# Fitting an antibody Fv to a Bacillales CxxH/CxxC protein

The site on this CxxH/CxxC protein from Bacillales posed a problem of mixed chemistry. Acidic and basic side chains lay among leucines, cysteines and a proline, much of it on loops with exposed backbone. A binder had to pair with charges of both signs and satisfy polar groups while also covering nonpolar surface.

Target sequence: MGYNKINTIMKGFLSMIYCCLDDVDLALEAIVDKTQLAPVIDQIPKEEQLSTRCEYCGAPAVYIVTNSHSHTECGQ

Starting antibody Fv: VH: EVQLQQSGAELVRPGASVKLSCTASGFTITSAYIHWVKQRPEQGLEWIGRIDVSKGYTRYAPKFQDKATITADTSSNTAYLQLSSLTSEDTAVYYCTREEADGIYKLDYWGQGTTLTVSS VL: DIQMTQTTSSLSASLGDRVTISCRASQDVDGYLNWYQQKPDGTVKLLIYYADNLESGVPSRFSGSGSGTDYSLTISNLEQEDIATYFCQQMGSSYVTFGGGTKLEIK

The structures and effects on binding described here came from a prediction model, so they are plausible estimates and not measurements. The prefixes H: and L: mark the binder's heavy and light chains, and residues without a prefix belong to the target. Numbering runs sequentially along each chain. A script chose the changes, and each candidate was made from, and compared with, the best design so far.

## 1. H:Tyr33 to Leu and H:Tyr105 to Ser

Changing H:Tyr33 to Leu and H:Tyr105 to Ser put the candidate far behind in the prediction. In CDR-H1, H:Tyr33 had rested against Arg53 and Gly58. In CDR-H3, H:Tyr105 had lain against Leu50, Arg53 and Pro60 and hydrogen bonded to the backbone of Leu50 and Thr52. Without these rings the model could not place the binder reliably, and the paired changes could not be judged separately.

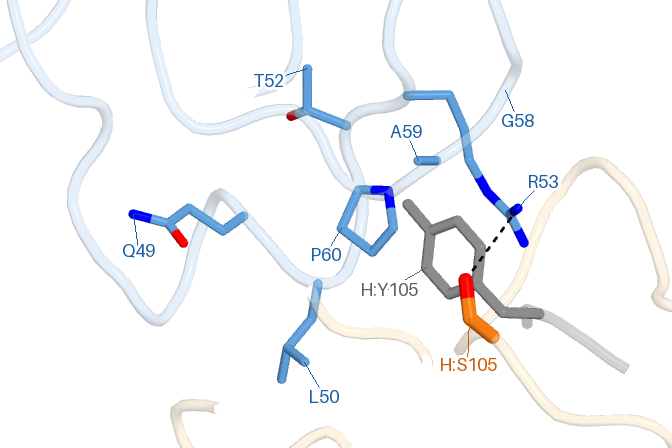
H:Tyr105 to Ser near Leu50, Thr52, Arg53 and Pro60, with the old side chain in gray, the new one in orange and target residues in blue. Only one of the repeated predictions is pictured each time, with dashes for its possible hydrogen bonds; the text goes by what most predictions agree on, which may be fewer bonds.

## 2. H:Tyr33 to Asp

On its own, H:Tyr33 to Asp was predicted to destabilize the complex severely. The tyrosine's packing against Arg53 and Gly58 gave way to an uncertain binding geometry. An acid near an arginine can look attractive, but aspartate is short and costly to strip of water. The position probably needed the broad face of a ring more than a complementary charge.

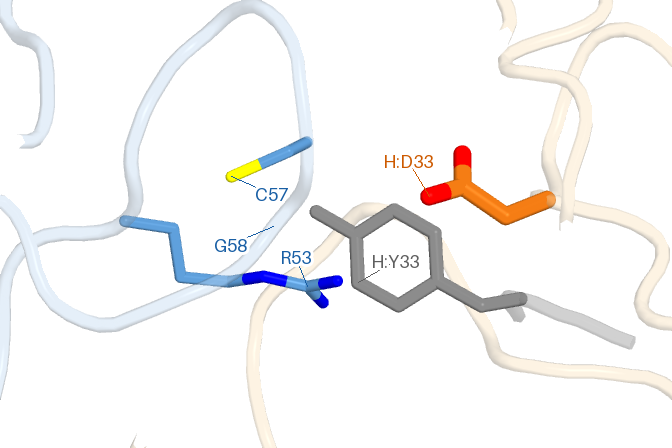
H:Tyr33 to Asp, shown with Arg53, Cys57 and Gly58.

## 3. H:Arg59 to Phe

Predicted affinity fell sharply when H:Arg59 was changed to Phe. This CDR-H2 arginine had formed a salt bridge with Asp23 and leaned on Cys57, whereas the variant had no dependable placement. Phenylalanine offers nonpolar surface but cannot pair with a carboxylate, so leaving Asp23 without its partner was a likely cause.

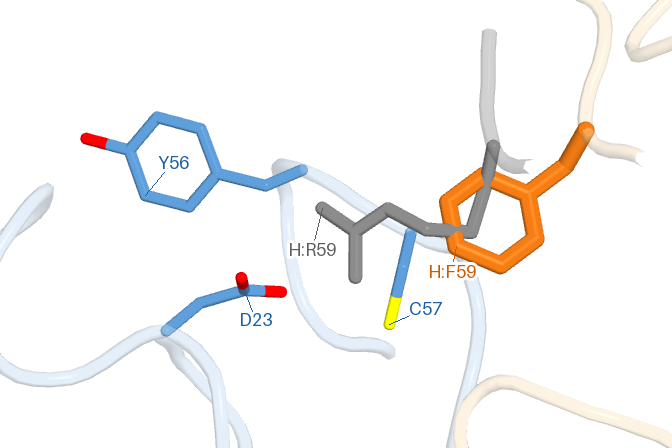
H:Arg59 to Phe beside Asp23, Tyr56 and Cys57.

## 4. H:Tyr105 to Gly

The candidate carrying H:Tyr105 to Gly came out far behind in the prediction. Glycine removed the side chain that had spanned Leu50, Arg53 and Pro60 and reached the target's backbone, and no convincing complex emerged. Losing this tyrosine was therefore damaging even with H:Tyr33 intact. Extra flexibility in CDR-H3 may have added to the cost.

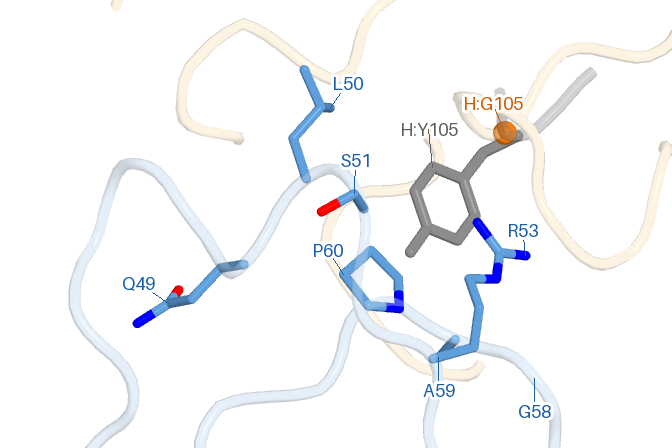
H:Tyr105 to Gly, with Leu50, Arg53 and Pro60 among the surrounding residues.

## 5. H:Arg50 to Leu and H:Tyr57 to Trp

Together, H:Arg50 to Leu and H:Tyr57 to Trp were predicted to destabilize the complex greatly. Both sat in CDR-H2, where H:Arg50 had hydrogen bonded to the backbone of Cys57 and H:Tyr57 had covered Glu55 and Tyr56. The variant's arrangement on the target was too uncertain to interpret. Leucine's side chain cannot donate that hydrogen bond, a plausible explanation, though the bulkier tryptophan could also have contributed.

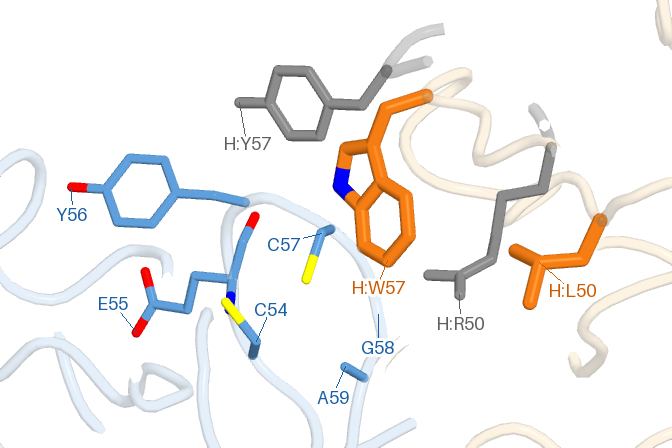
H:Arg50 to Leu and H:Tyr57 to Trp alongside the target segment from Cys54 to Ala59.

## 6. L:Ser94 to Ala

L:Ser94 to Ala left predicted affinity essentially unchanged, and the starting design was retained. The serine in CDR-L3 had hydrogen bonded to Asp22 and packed against Asp22 and Cys57. Alanine kept the packing and bonded to Asp22 through its own backbone, while H:Arg59 lost touch with Cys57. The hydroxyl appeared dispensable, perhaps because the main chain could stand in for it.

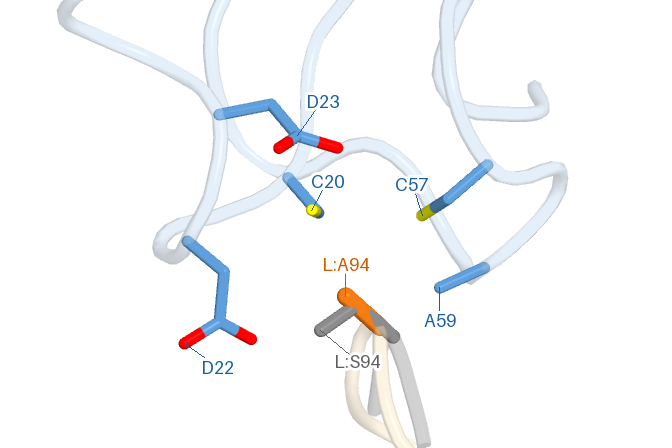
L:Ser94 to Ala near Asp22, Asp23 and Cys57.

## 7. H:Glu99 to Asp

With H:Glu99 changed to Asp, the candidate came out ahead in the prediction and became the best design so far. Both acids formed a salt bridge from CDR-H3 to Arg53. Aspartate, one methylene shorter and less flexible, may have held that pairing in a more favorable geometry. The contacts alone did not explain the gain, since the only other difference was that H:Tyr105 lost its hydrogen bond to the Leu50 backbone.

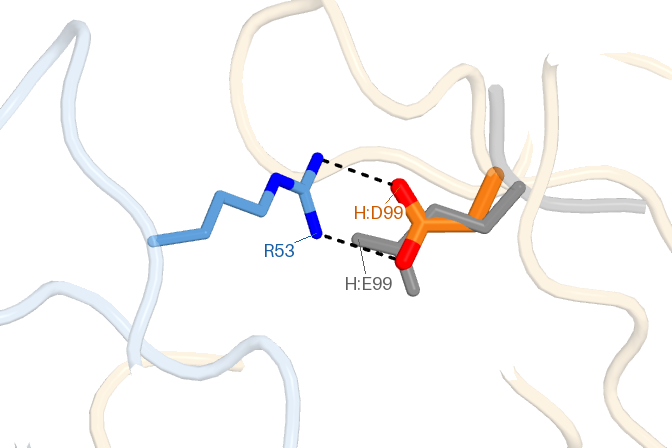
H:Glu99 to Asp next to Arg53.

## 8. H:Ser54 to Glu and H:Tyr105 to Arg

Combining H:Ser54 to Glu with H:Tyr105 to Arg caused a large fall in predicted affinity. Neither residue at H:54, in CDR-H2, made a lasting contact with the target. H:Tyr105 had by then been bonding to the backbone of Gln49 and Thr52. The arginine bonded to the Gly58 backbone instead and packed against Arg53, Ala59 and Pro60, abandoning Leu50. It also brought a positive charge close to Arg53. Repulsion and lost ring packing were the likelier causes, although an effect of H:Glu54 was not excluded.

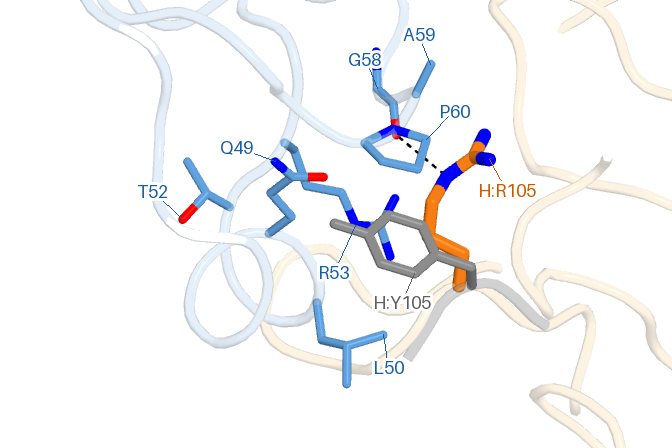
H:Tyr105 to Arg among Gln49, Leu50, Arg53, Gly58 and Pro60.

## 9. H:Gly103 to Ala and H:Ile104 to Phe

H:Gly103 to Ala and H:Ile104 to Phe were jointly predicted to stabilize the complex, and both were carried forward with H:Asp99. Alanine preserved the hydrogen bond from the binder's backbone to Arg53. Where isoleucine had only grazed Leu50, phenylalanine settled against it. A larger nonpolar face suits a leucine, and alanine may have stiffened CDR-H3, but the benefit could not be assigned to either change alone.

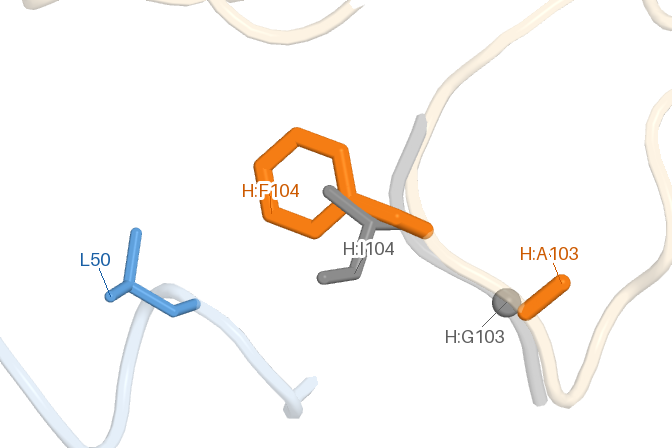
H:Gly103 to Ala and H:Ile104 to Phe, shown with Leu50.

## 10. L:Met91 to Val

The change of L:Met91 to Val landed far behind in the prediction. Both residues made only a glancing contact with Pro60, so the interface offered no clear explanation. Possibly the short, branched valine supported CDR-L3 or the neighboring heavy chain less well than the long, adaptable methionine.

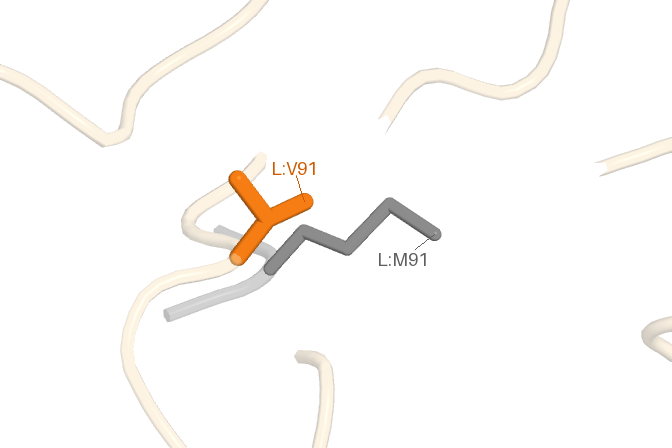
L:Met91 to Val, with no target residue near enough to be drawn.

## 11. H:Tyr57 to Arg

After H:Tyr57 was changed to Arg, predicted affinity held about level, and the tyrosine was kept. Arginine maintained the packing against Glu55 and Tyr56 and added a salt bridge and a hydrogen bond to Glu55, the latter to its backbone. L:Ser94 also gained a backbone hydrogen bond to Asp22. The extra polar contacts may only have offset the cost of desolvating and ordering a long side chain, especially as H:Lys55 already paired with Glu55.

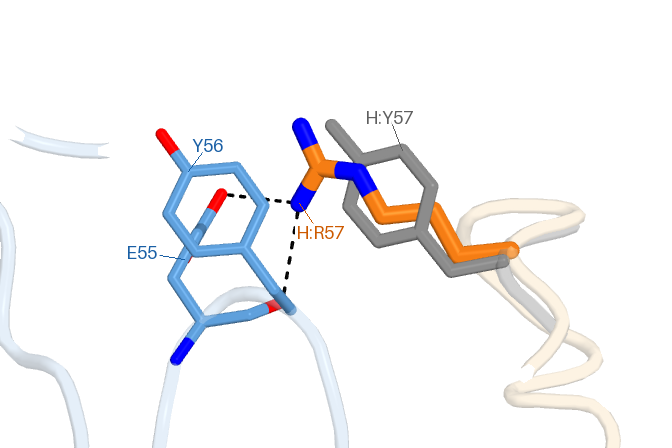
H:Tyr57 to Arg beside Glu55 and Tyr56.

## 12. H:Ala103 to Ile and L:Tyr32 to Leu

Predicted affinity fell steeply for the pair H:Ala103 to Ile and L:Tyr32 to Leu. Locally little seemed different: isoleucine kept the backbone hydrogen bond to Arg53, and leucine in CDR-L1 still met Leu50 and Pro60. Elsewhere, however, H:Phe104 lost its packing on Leu50 and H:Arg50 its packing on Cys57. Either a branched side chain in CDR-H3 or the missing ring could have shifted these neighbors.

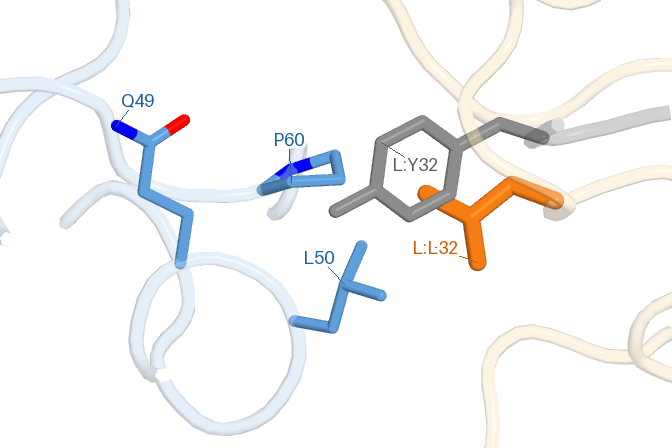
L:Tyr32 to Leu near Gln49, Leu50 and Pro60.

## 13. H:Tyr57 to Trp and H:Phe104 to Pro

Changing H:Tyr57 to Trp and H:Phe104 to Pro was predicted to destabilize the complex. Tryptophan covered Glu55 and Tyr56 as tyrosine had, but neighboring H:Lys55 lost its packing and salt bridge with Glu55. Proline gave up Leu50 and merely brushed Arg53. New contacts from L:Asp30 to Lys46 and from the L:Ser94 backbone to Asp22 did not compensate. Either loss could have mattered. Because this complex remained interpretable with H:Trp57, suspicion for candidate 5 shifted toward the removal of H:Arg50.

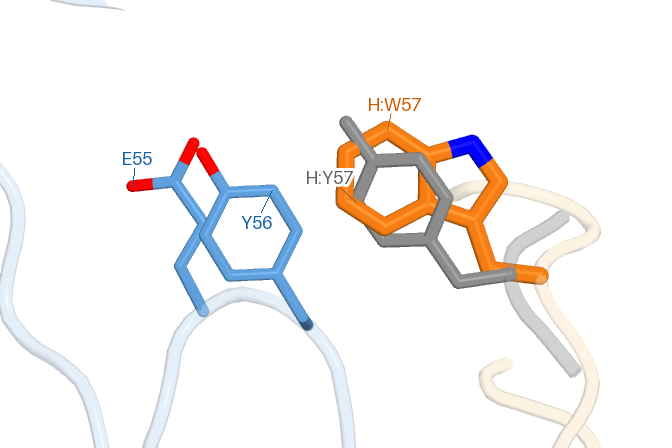
H:Tyr57 to Trp next to Glu55 and Tyr56.

## 14. L:Tyr32 to His

L:Tyr32 to His came out behind in the prediction. Tyrosine had touched both Leu50 and Pro60, whereas histidine reached only Pro60. The smaller, more polar ring presumably covered this nonpolar patch less well. Leucine had kept both contacts in candidate 12, but its accompanying change prevented a direct comparison.

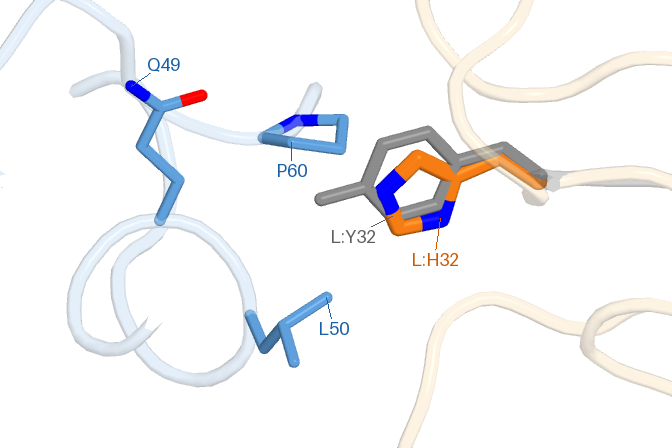
L:Tyr32 to His, shown with Gln49, Leu50 and Pro60.

## 15. H:Tyr105 to Asp

A large fall in predicted affinity followed the change of H:Tyr105 to Asp. The model no longer settled on a bound arrangement. Although its charge complemented Arg53, aspartate probably could neither cover Leu50 and Pro60 nor reach the backbone of Gln49 and Thr52. With both charges now tried here, the shape and reach of tyrosine seemed more important than electrostatics.

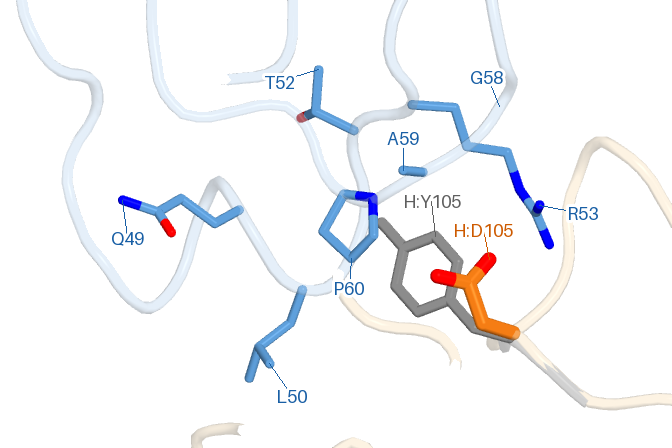
H:Tyr105 to Asp laid onto the earlier design's pose, near Gln49, Leu50, Thr52, Arg53 and Pro60.

## 16. L:Ser93 to Arg

Predicted affinity rose with L:Ser93 to Arg, and the change was kept. Serine had scarcely reached Ala59, while arginine packed against Leu21 and formed a salt bridge with Asp22. L:Ser94 switched to bonding Asp22 through its backbone, and H:Lys55 and H:Tyr57 lost their packing on Glu55. Arginine likely suited this spot because its hydrocarbon stem could meet the leucine while its charged tip paired with an acid that had lacked a salt bridge.

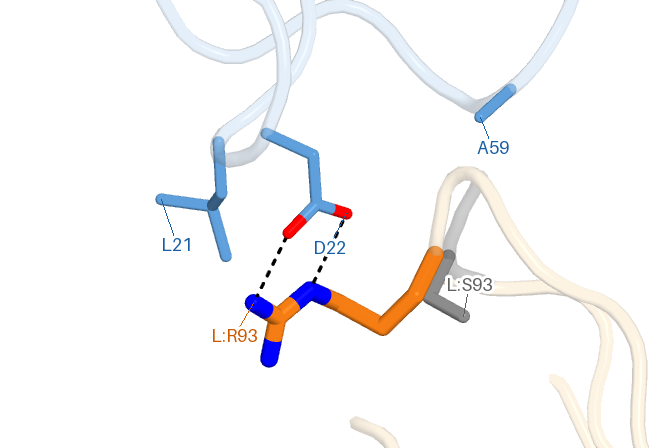
L:Ser93 to Arg among Leu21, Asp22 and Ala59.

## What the predictions favored

Candidate 16 was the best design overall. It carried H:Glu99 to Asp, H:Gly103 to Ala, H:Ile104 to Phe and L:Ser93 to Arg, and it came out far ahead of the start in the prediction, with a confidently modelled interface.

Final design: VH: EVQLQQSGAELVRPGASVKLSCTASGFTITSAYIHWVKQRPEQGLEWIGRIDVSKGYTRYAPKFQDKATITADTSSNTAYLQLSSLTSEDTAVYYCTRDEADAFYKLDYWGQGTTLTVSS VL: DIQMTQTTSSLSASLGDRVTISCRASQDVDGYLNWYQQKPDGTVKLLIYYADNLESGVPSRFSGSGSGTDYSLTISNLEQEDIATYFCQQMGRSYVTFGGGTKLEIK

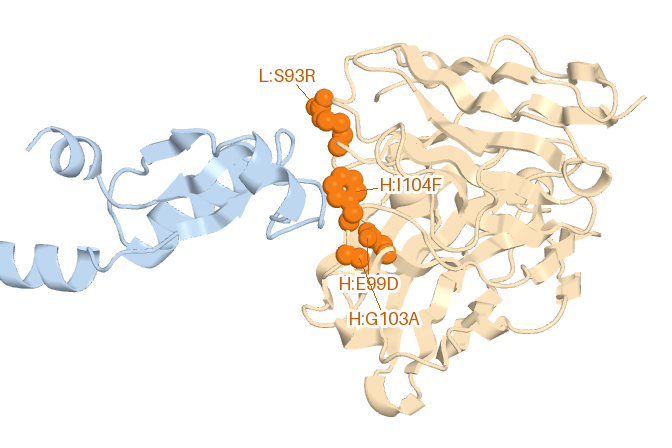
The whole final complex, with the target in pale blue, the binder in pale orange and side chains that differ from the start as orange spheres.

The predictions favored an interface organized around Arg53, with tyrosines at H:33 and H:105, a short acid at H:99, and backbone hydrogen bonds from H:Glu100, H:Ala101 and H:Ala103. The Leu50 and Pro60 patch was best covered by aromatic rings, namely H:Tyr105 and L:Tyr32, joined on Leu50 by H:Phe104 and L:Tyr50. Arginines at H:59 and L:93 suited Asp23 and Asp22, and H:Arg50 supplied a hydrogen bond to the Cys57 backbone. H:57 accepted tyrosine or arginine, and L:94 serine or alanine.

The predictions disfavored trading the central tyrosines for small or charged residues, removing the partner of Asp23, and putting histidine at L:32. Paired changes also argued, less directly, against a positive charge beside Arg53, a bulky residue at H:103 and proline at H:104. Even L:Met91, which hardly met the target, was better left in place than changed to valine.